The starting design was a 73-residue minibinder placed against the succinoglycan biosynthesis protein ExoI of Pseudomonadota, whose sequence here may be a single domain. Both structures and outcomes were computed from models of the interface; nothing was measured, and whether any design binds in reality is unknown.

Target sequence, ExoI: MGARMRYASAALVAVLAACTPEPAKQAEPMMADSGVVSEIVGVATVSDGSTIRIGQRRIRFDGVATPGQGSMCGDVNVYRGAADALRQITRSNQVSCRISDAPDSSGRDIAQCSVEGADLGEYMVTNGWAREVPRDSGGAYAEEEAAARVAGLGVWNASCPANLWRGRDYSE

Starting design: SLEEARKLLEEAVKAYNELGEKLGLPIEDPLGMMRARAKEIQEKYPDLFISVNAKGNKIKFKVRPIRREGQQQ

Predicted starting complex, target first:
Amino acid sequence: MGARMRYASAALVAVLAACTPEPAKQAEPMMADSGVVSEIVGVATVSDGSTIRIGQRRIRFDGVATPGQGSMCGDVNVYRGAADALRQITRSNQVSCRISDAPDSSGRDIAQCSVEGADLGEYMVTNGWAREVPRDSGGAYAEEEAAARVAGLGVWNASCPANLWRGRDYSE
Amino acid sequence: SLEEARKLLEEAVKAYNELGEKLGLPIEDPLGMMRARAKEIQEKYPDLFISVNAKGNKIKFKVRPIRREGQQQ
Repeated sequence: MGARMRYASAALVAVLAACTPEPAKQAEPMMADSGVVSEIVGVATVSDGSTIRIGQRRIRFDGVATPGQGSMCGDVNVYRGAADALRQITRSNQVSCRISDAPDSSGRDIAQCSVEGADLGEYMVTNGWAREVPRDSGGAYAEEEAAARVAGLGVWNASCPANLWRGRDYSE
Repeated sequence: SLEEARKLLEEAVKAYNELGEKLGLPIEDPLGMMRARAKEIQEKYPDLFISVNAKGNKIKFKVRPIRREGQQQ
């Protein structure tokens, strides 16, 4: 009975080395010329719909805003809904962020982040979980926000209260 | 520069569209192909953020500078 479960003997060791010692192509010691712009890549922990953590870095997406904690549209917790949508796209994926030269007032890095080329800020706006902050985005997400508004997605749902954004000024 | 990156991306999108038309066969994973090309271009322009998405049956890209002002409160 137990003898059958011990096939993990030494024979396994020798054979599967063929699994591919992928020739580590190359080391790029010349990273110093990559430009200055800080880039971080890693698995993200989602804090809210526009804030992630990679390693020790807290990162806020540039040019978008998401609902604050406790925000409700009818019975839907849109703070949690936004965070969950972000978890869906980042789960099991590496997130790549290009970081601006200064953090925000709370010490978060400000960045533009992607998963496999998909802009996470754009994703959040497109699905109705974020609004654009035009002063910071330069209008980059205007089409996506307009479509989300027409479709009544997420924070644009008719059940959302007029004060969802609590008087915060996103014009500047 | 941002204009150089946009030109390369526009050329890539044009080449993709012409290839699909010539072959008469759909390219498997056209969004993934264009995202890979955009990543190559982005590596040449470290001060830009490049993304690619689908809108309807077309591939669209965006090119944005990385924000340098750091004007957060």

The binder had two helices, two strands and a loop-like tail, and it met the target mainly through the second helix, the strands and the tail. The backbones of its Gln42, Tyr45, Pro46 and Leu48 hydrogen-bonded to the target's Arg98. Phe49 lay against Gln112, Cys113, Ser114 and Asp119 of the target, and Ile66 against Val37, Arg98, Ser100 and Gln112. Binder lysines and arginines faced an acidic surface: Lys55 paired with Glu143, Lys62 with Glu144, and Arg67 with Asp62 and Asp136. This design was the first template; a candidate replaced it only when predicted to bind better.

The first candidate combined Tyr45Phe + Arg64Lys + Arg67Asn + Arg68Glu. Tyr45 used its backbone to reach Arg98, Arg64 hydrogen-bonded to Gln112 and Tyr141, Arg67 formed the two salt bridges above, and Arg68 made only marginal contact with Asp101. Predicted target affinity versus the template: much lower. The template was kept. The variant had no reliable modelled placement, so its new contacts could not be read. A likely contributor was the loss of positive charge near the target's aspartates.

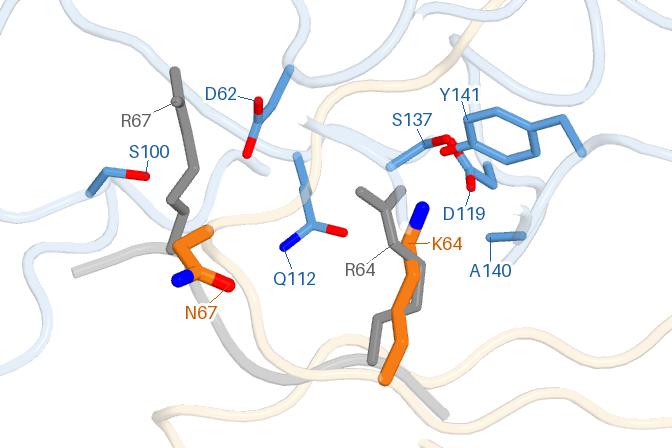
Close-up of Arg64Lys and Arg67Asn, with the old side chains in gray, the new ones in orange and the target's Asp62, Ser100, Gln112, Asp119, Ser137, Ala140 and Tyr141 in blue. Each close-up shows one of several predicted models, with close polar atoms joined by dashes; a bond that most other predictions lack is treated as absent in the text.

The next candidate carried Arg35His + Phe49Tyr + Val52Ile + Glu69Thr. In the template, Arg35 rested on the target's Gly117 and Ala118, Phe49 covered Gln112 through Ser114 and Asp119, Val52 paired backbone to backbone with Gly117, and Glu69 only grazed Asp101. As a variant of the template, this was predicted to be a weaker binder, and it was not carried forward. Its placement was again uncertain. Tyrosine keeps the aromatic ring but adds a polar hydroxyl, which may have suited the Phe49 site less well.

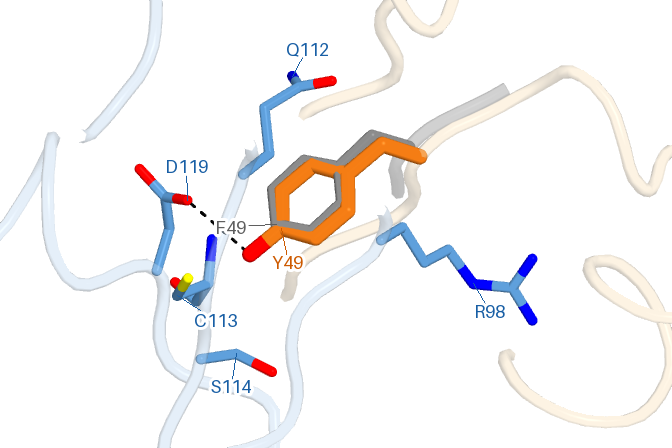
Close-up of Phe49Tyr beside the target's Arg98, Gln112, Cys113, Ser114 and Asp119.

Leu48Ile + Phe49Ala + Ile66Val + Gln72Val followed. Leu48 touched Arg98 through its backbone, Phe49 and Ile66 supplied nonpolar packing at their respective sites, and Gln72 lay at the margin near Arg60 and Asp136. For this variant, binding to the target probably deteriorated, by a large predicted margin, and the template stood. No trustworthy contacts were available for the new residues. Both Phe49Ala and Ile66Val shorten nonpolar side chains, so lost packing was a plausible cause.

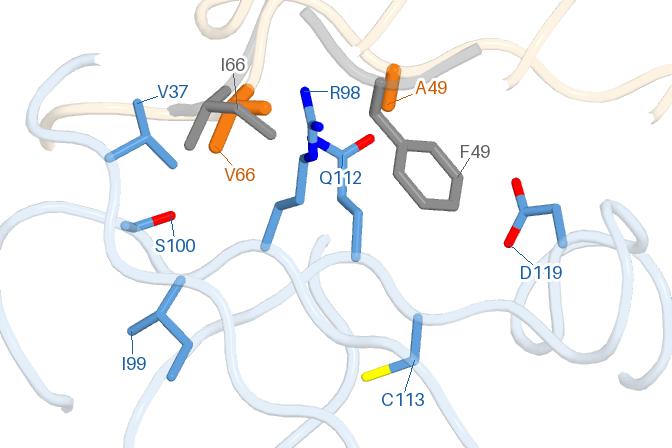
Close-up of Ile66Val and Phe49Ala with the target's Val37, Arg98, Ile99, Ser100, Gln112, Cys113 and Asp119.

Another candidate joined Gln42Leu + Phe49His + Asn53Ala + Glu69Met. Gln42 both hydrogen-bonded through its backbone to Arg98 and lay against it; Phe49 held its usual packing site; Asn53 and Glu69 had slight contact with Glu122 and Asp101, respectively. For this binder, the combination was predicted to hinder binding severely, and the template was retained. The new interface could not be resolved with confidence. Histidine's smaller, more polar ring may have been a poor substitute for phenylalanine, although the other changes could have contributed.

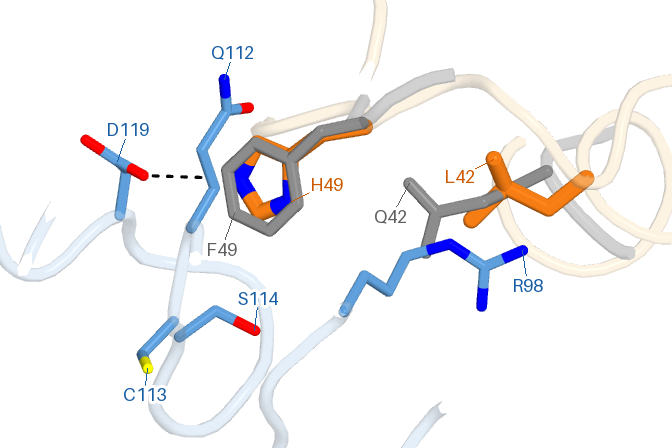
Close-up of Phe49His and Gln42Leu near the target's Arg98, Gln112, Cys113, Ser114 and Asp119.

A simpler candidate, Phe49Thr + Ile66Thr, altered only the two nonpolar side chains described above, one packed along Gln112 to Ser114 and Asp119, the other against Val37, Arg98, Ser100 and Gln112. Should this pair have been adopted, the target would have been held far more weakly, according to the prediction. The template did not change, and the threonines' own contacts remained undetermined. Threonine is smaller and more polar than either original residue, which probably cost packing, but the two positions were not separated.

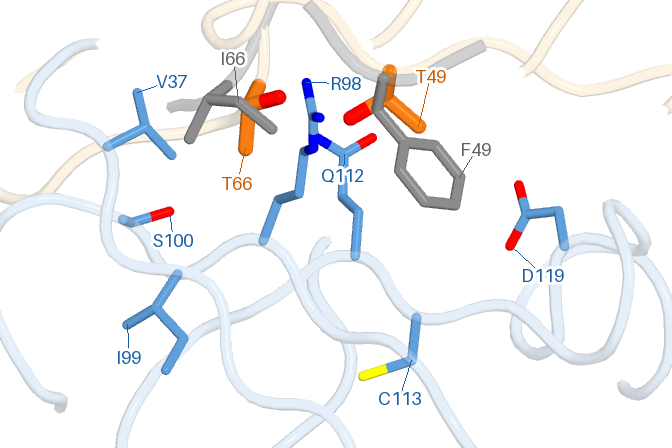
Close-up of Phe49Thr and Ile66Thr with the target's Val37, Arg98, Ile99, Ser100, Gln112, Cys113 and Asp119.

Leu23Tyr + Asn53Tyr + Gly70Ala + Gln72Lys came next. Leu23, in the first helix, had no steady target contact. Asn53 lay at the fringe near Glu122, Gly70 near Asp101 and Ala102, and Gln72 near Arg60 and Asp136. It seemed from the prediction that this variant bound the target less strongly than the template, which therefore stayed in place. No dependable new contacts were obtained, and the weak contacts of the old residues did not explain the result.

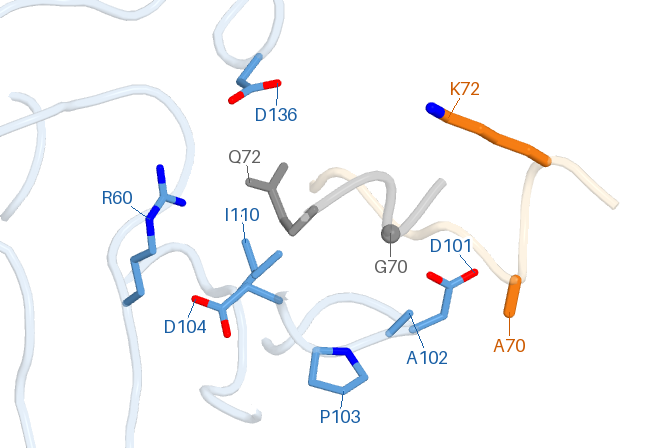
Close-up of Gln72Lys and Gly70Ala around the target's Arg60, Asp101, Ala102, Pro103, Asp104, Ile110 and Asp136.

The next candidate was Asn17Gln + Gln42Glu + Arg64Gln + Gln72Lys. Asn17 had no steady contact; Gln42 sat on Arg98; Arg64 hydrogen-bonded to Gln112 and Tyr141 and also packed on Ala140; Gln72 was peripheral. Predicted target affinity versus the template: higher. This variant became the new template. In its shifted pose, Glu42 formed a salt bridge with Arg98, though it also lay near the like-charged Glu39 of the target. The binder's Lys39 now paired with that same Glu39. Gln64 kept the hydrogen bond to Tyr141 and the packing on Ala140, while Gln17 and Lys72 had no steady contact. Pro65 lost its backbone hydrogen bond to Gln112, and Arg67 its packing on Ile110. The opposite charges of Glu42 and Arg98 may have helped, but the four replacements were not tested apart.

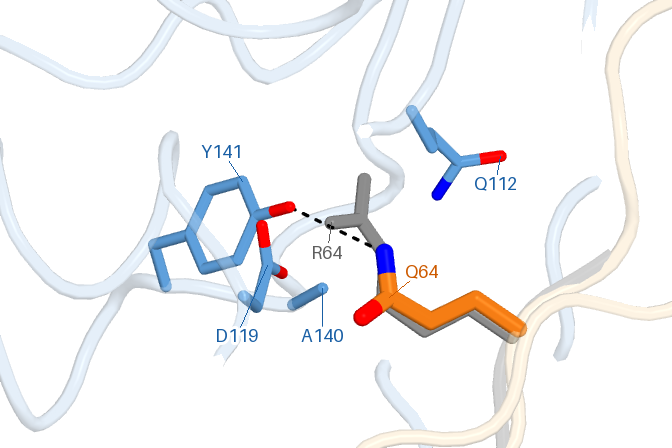
Close-up of Arg64Gln with the target's Gln112, Asp119, Ala140 and Tyr141.

Gln17Lys + Lys62Leu was tried on this new template. Gln17 was free of the target, whereas Lys62 bridged to Glu122 and Glu144 and hydrogen-bonded through its side chain to the backbone of Ala140. As a variant of the template, the pair was predicted to be a much weaker binder and was dropped. The leucine's placement was not reliable. Leucine carries no charge, so it could not have replaced lysine's pairing with the two glutamates.

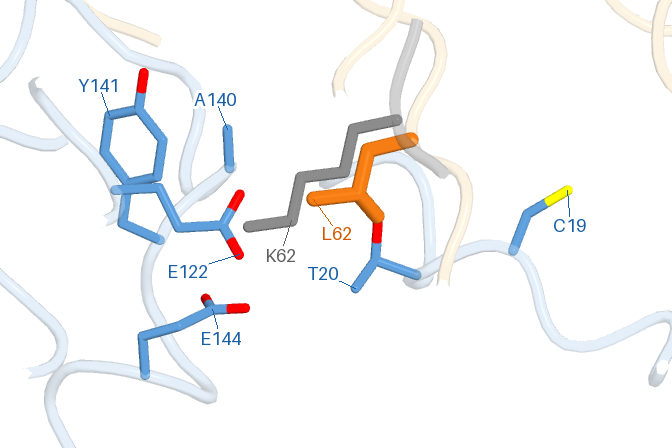
Close-up of Lys62Leu with the target's Cys19, Thr20, Glu122, Ala140, Tyr141 and Glu144.

A candidate with Glu28Val + Val52Leu + Val63Tyr + Ile66Tyr changed two residues without steady target contact, Glu28 and Val63, and two at the interface: Val52, paired through its backbone with Gly117, and Ile66, packed on Val37 and Arg98. For this variant, binding probably deteriorated greatly, by prediction, and the template remained. Its new contacts were unresolved. Tyrosine is bulkier and more polar than isoleucine and may not have fitted at position 66, though the other three changes could not be excluded.

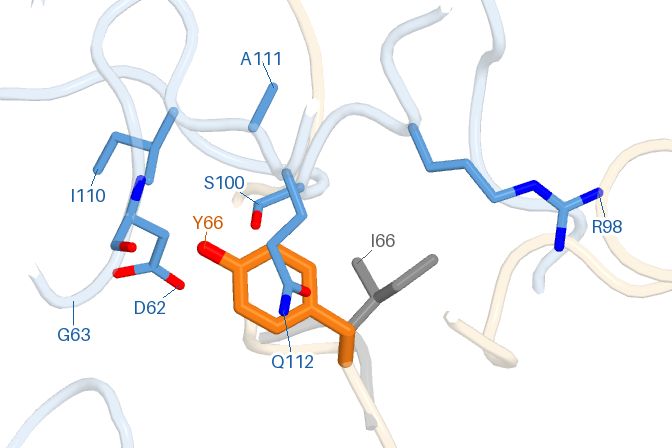
Close-up of Ile66Tyr near the target's Asp62, Gly63, Arg98, Ser100, Ile110, Ala111 and Gln112.

Gln17Arg + Lys39Gly + Phe49Leu + Glu69Asn was the following set. Gln17 touched nothing steadily, Lys39 paired with the target's Glu39, Phe49 retained its four-residue packing site, and Glu69 hydrogen-bonded through its backbone to Asp101 while placing a like charge close to it. For this binder, the set was predicted to hinder binding strongly. The template was unchanged, and no firm new contacts emerged. Leucine is nonpolar but lacks an aromatic ring, and glycine cannot supply lysine's charge; either loss may have contributed.

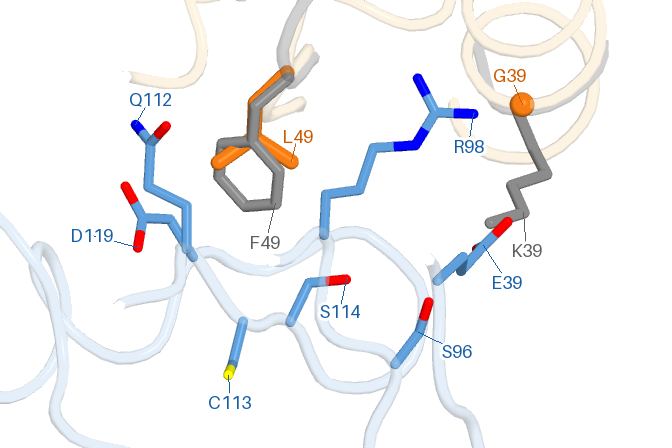
Close-up of Phe49Leu and Lys39Gly with the target's Glu39, Ser96, Arg98, Gln112, Cys113, Ser114 and Asp119.

Gln17Leu + Lys58Pro + Pro65Val + Gln71Glu mostly altered residues away from the target: only Pro65 came near it, with slight contact at Gln112. Should these replacements have been adopted, the target would have been held much more weakly, as modelled. The template was kept, and the variant's contacts were not dependable. The old contacts did not account for so large a loss; proline within a strand can disturb backbone pairing, which was one possible cause.

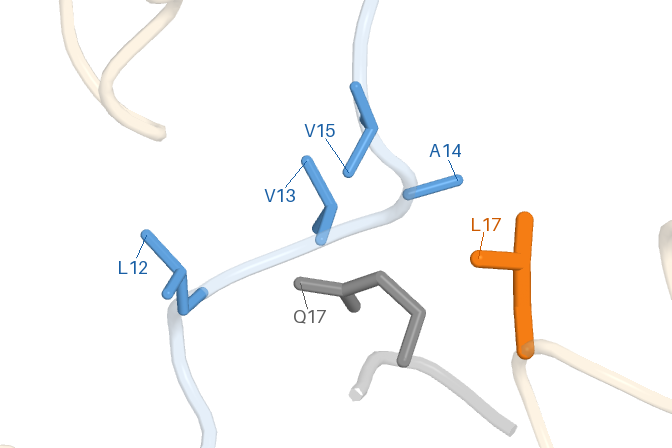
Close-up of Gln17Leu beside the target's Leu12, Val13, Ala14 and Val15.

In Glu42Trp + Lys62Ile, both old residues were charged contacts. Glu42 paired with Arg98 and also packed on it, while Lys62 bridged to Glu122 and Glu144 and bonded to the backbone of Ala140. It seemed from the prediction that this variant bound the target far less strongly than the template, which was retained. The new side chains could not be placed with confidence. Both replacements removed a charge that had an opposite partner on the target, a probable but unseparated cause.

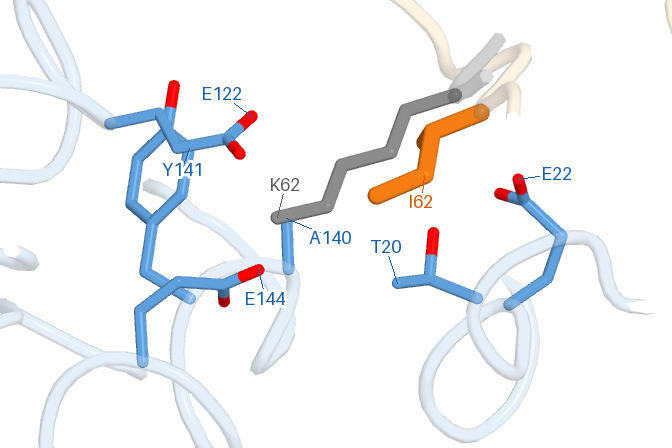
Close-up of Lys62Ile with the target's Thr20, Glu22, Glu122, Ala140, Tyr141 and Glu144.

Glu28Gln + Lys62His revisited position 62, with its contacts to Glu122, Glu144 and Ala140; Glu28 again had no steady partner. Predicted target affinity versus the template: lower. The template stayed. Here a different pose was resolved, in which His62 lay against the target's Ala151 and Leu153, and Gln28 remained without contact. Histidine is shorter than lysine and often uncharged, so it was probably a poor partner for the glutamates.

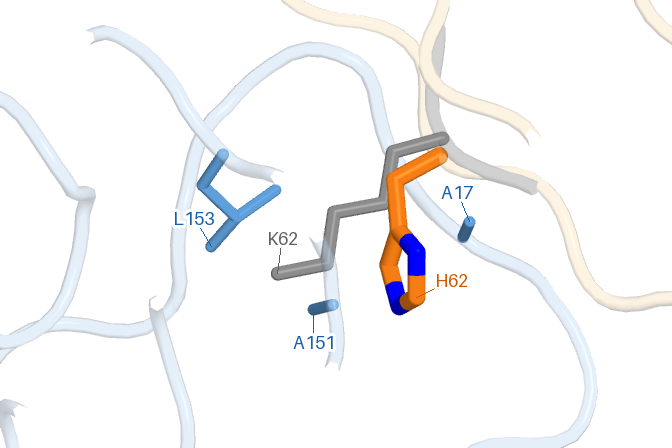
Close-up of Lys62His with the target's Ala17, Ala151 and Leu153.

Gln17Asn + Ala54Ile + Val63Leu + Lys72Gln touched four positions that all lacked steady target contact; the first and last returned to the starting residues. As a variant of the template, this was predicted to be a much weaker binder, and it was set aside. No reliable new contacts were available, and nothing in the old ones explained the loss.

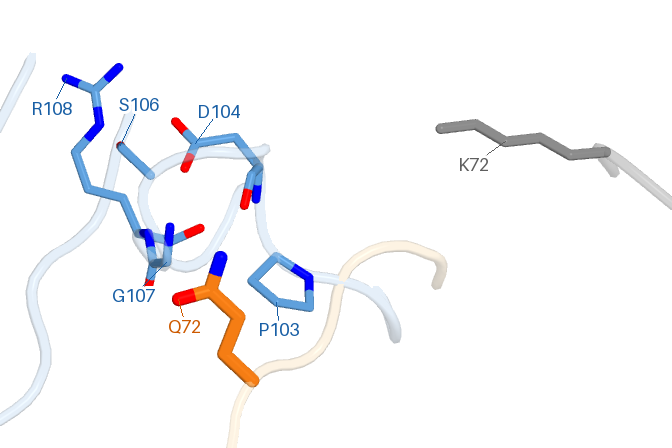
Close-up of Lys72Gln near the target's Pro103, Asp104, Ser106, Gly107 and Arg108.

Val13Trp + Lys60Thr paired a helix residue without steady contact with a strand lysine that bridged to the target's Glu143 and Glu144. For this variant, binding probably deteriorated markedly, by prediction, and the template was unchanged. The new contacts were uncertain. Threonine could not preserve lysine's charge pairing, but the much larger tryptophan might equally have been responsible.

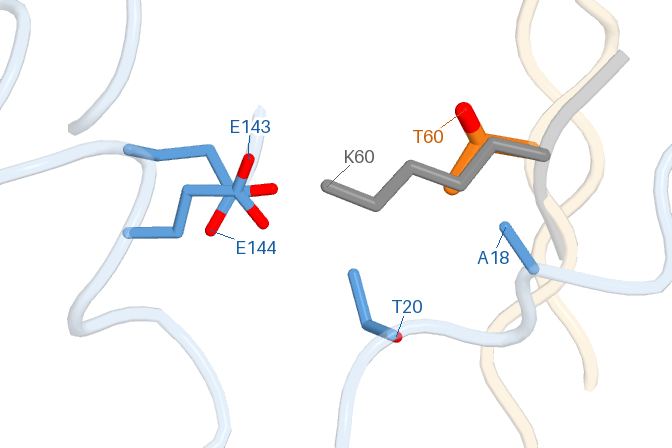
Close-up of Lys60Thr with the target's Ala18, Thr20, Glu143 and Glu144.

Gly32Ala + Glu69Ser was tested next. Gly32 had no steady target contact; Glu69 hydrogen-bonded through its backbone to Asp101, with its negative charge close to that aspartate. For this binder, the pair was predicted to help binding greatly, and it became the template. Ser69 kept the backbone bond and added another hydrogen bond to Asp101, while Ala32 remained without contact. The pose shifted: Gln64 gained hydrogen bonds to Gln112 and Asp119, but Arg35 lost one to the backbone of Glu116, and Lys60 lost both salt bridges. Relief of the like-charge clash at Asp101 was a reasonable explanation, though Gly32Ala was not tested separately.

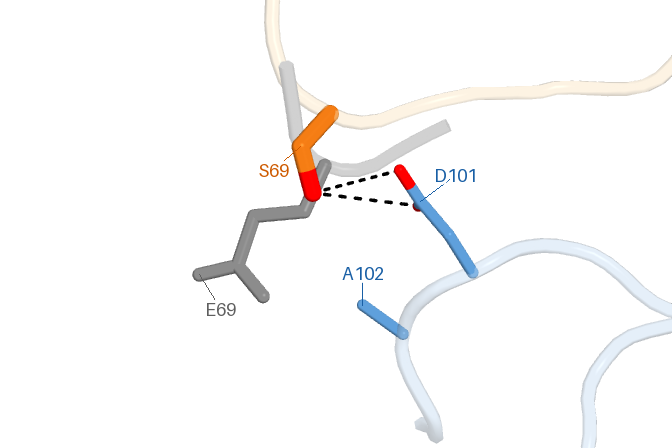
Close-up of Glu69Ser beside the target's Asp101 and Ala102.

That template was the best design overall, with a predicted affinity far above that of the start. It carried Asn17Gln + Gly32Ala + Gln42Glu + Arg64Gln + Glu69Ser + Gln72Lys.

Final design: SLEEARKLLEEAVKAYQELGEKLGLPIEDPLAMMRARAKEIEEKYPDLFISVNAKGNKIKFKVQPIRRSGQKQ

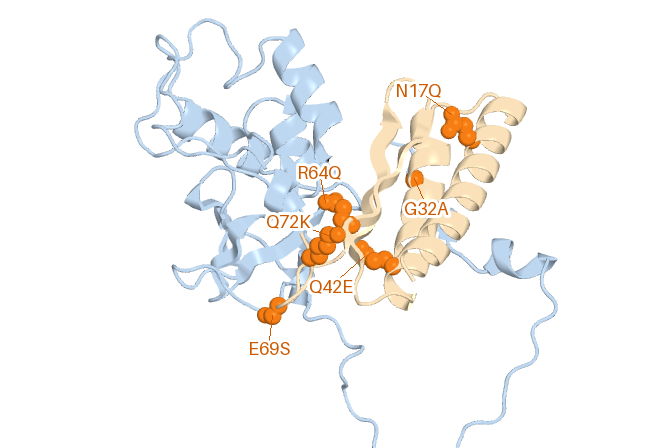
The whole final complex, with the target in pale blue, the binder in pale orange and the side chains that differ from the start as orange spheres.

Taken together, the predictions favored a binder that kept phenylalanine at position 49, against Gln112, Cys113, Ser114 and Asp119 of the target. Tyrosine, histidine, leucine, alanine and threonine all appeared there in weaker candidates, though always with other changes. Isoleucine at 66 was likewise favored over valine, threonine and tyrosine, with the same reservation. Lysine suited position 62, facing Glu122 and Glu144; leucine, isoleucine and histidine there all accompanied losses. Lys39, Lys55 and Arg67 also met acidic target residues in the final model, so positive charge was best kept at these positions. The salt bridges of Lys60 appeared dispensable, since the best design lacked them.

Near the target's Arg98, glutamate at 42 was compatible with improvement, while leucine and tryptophan occurred in weaker variants. Glutamine at 64 was well supported by its hydrogen bonds to Gln112, Asp119 and Tyr141. Near Asp101, a small polar serine at 69 looked preferable to glutamate; threonine, methionine and asparagine there were tried only alongside changes to Phe49 and so remained unjudged. The predictions advised against shrinking or adding polarity to the nonpolar contacts, removing lysines that face glutamates, and placing negative charge beside Asp101. They also cautioned that changes away from the interface were not automatically harmless.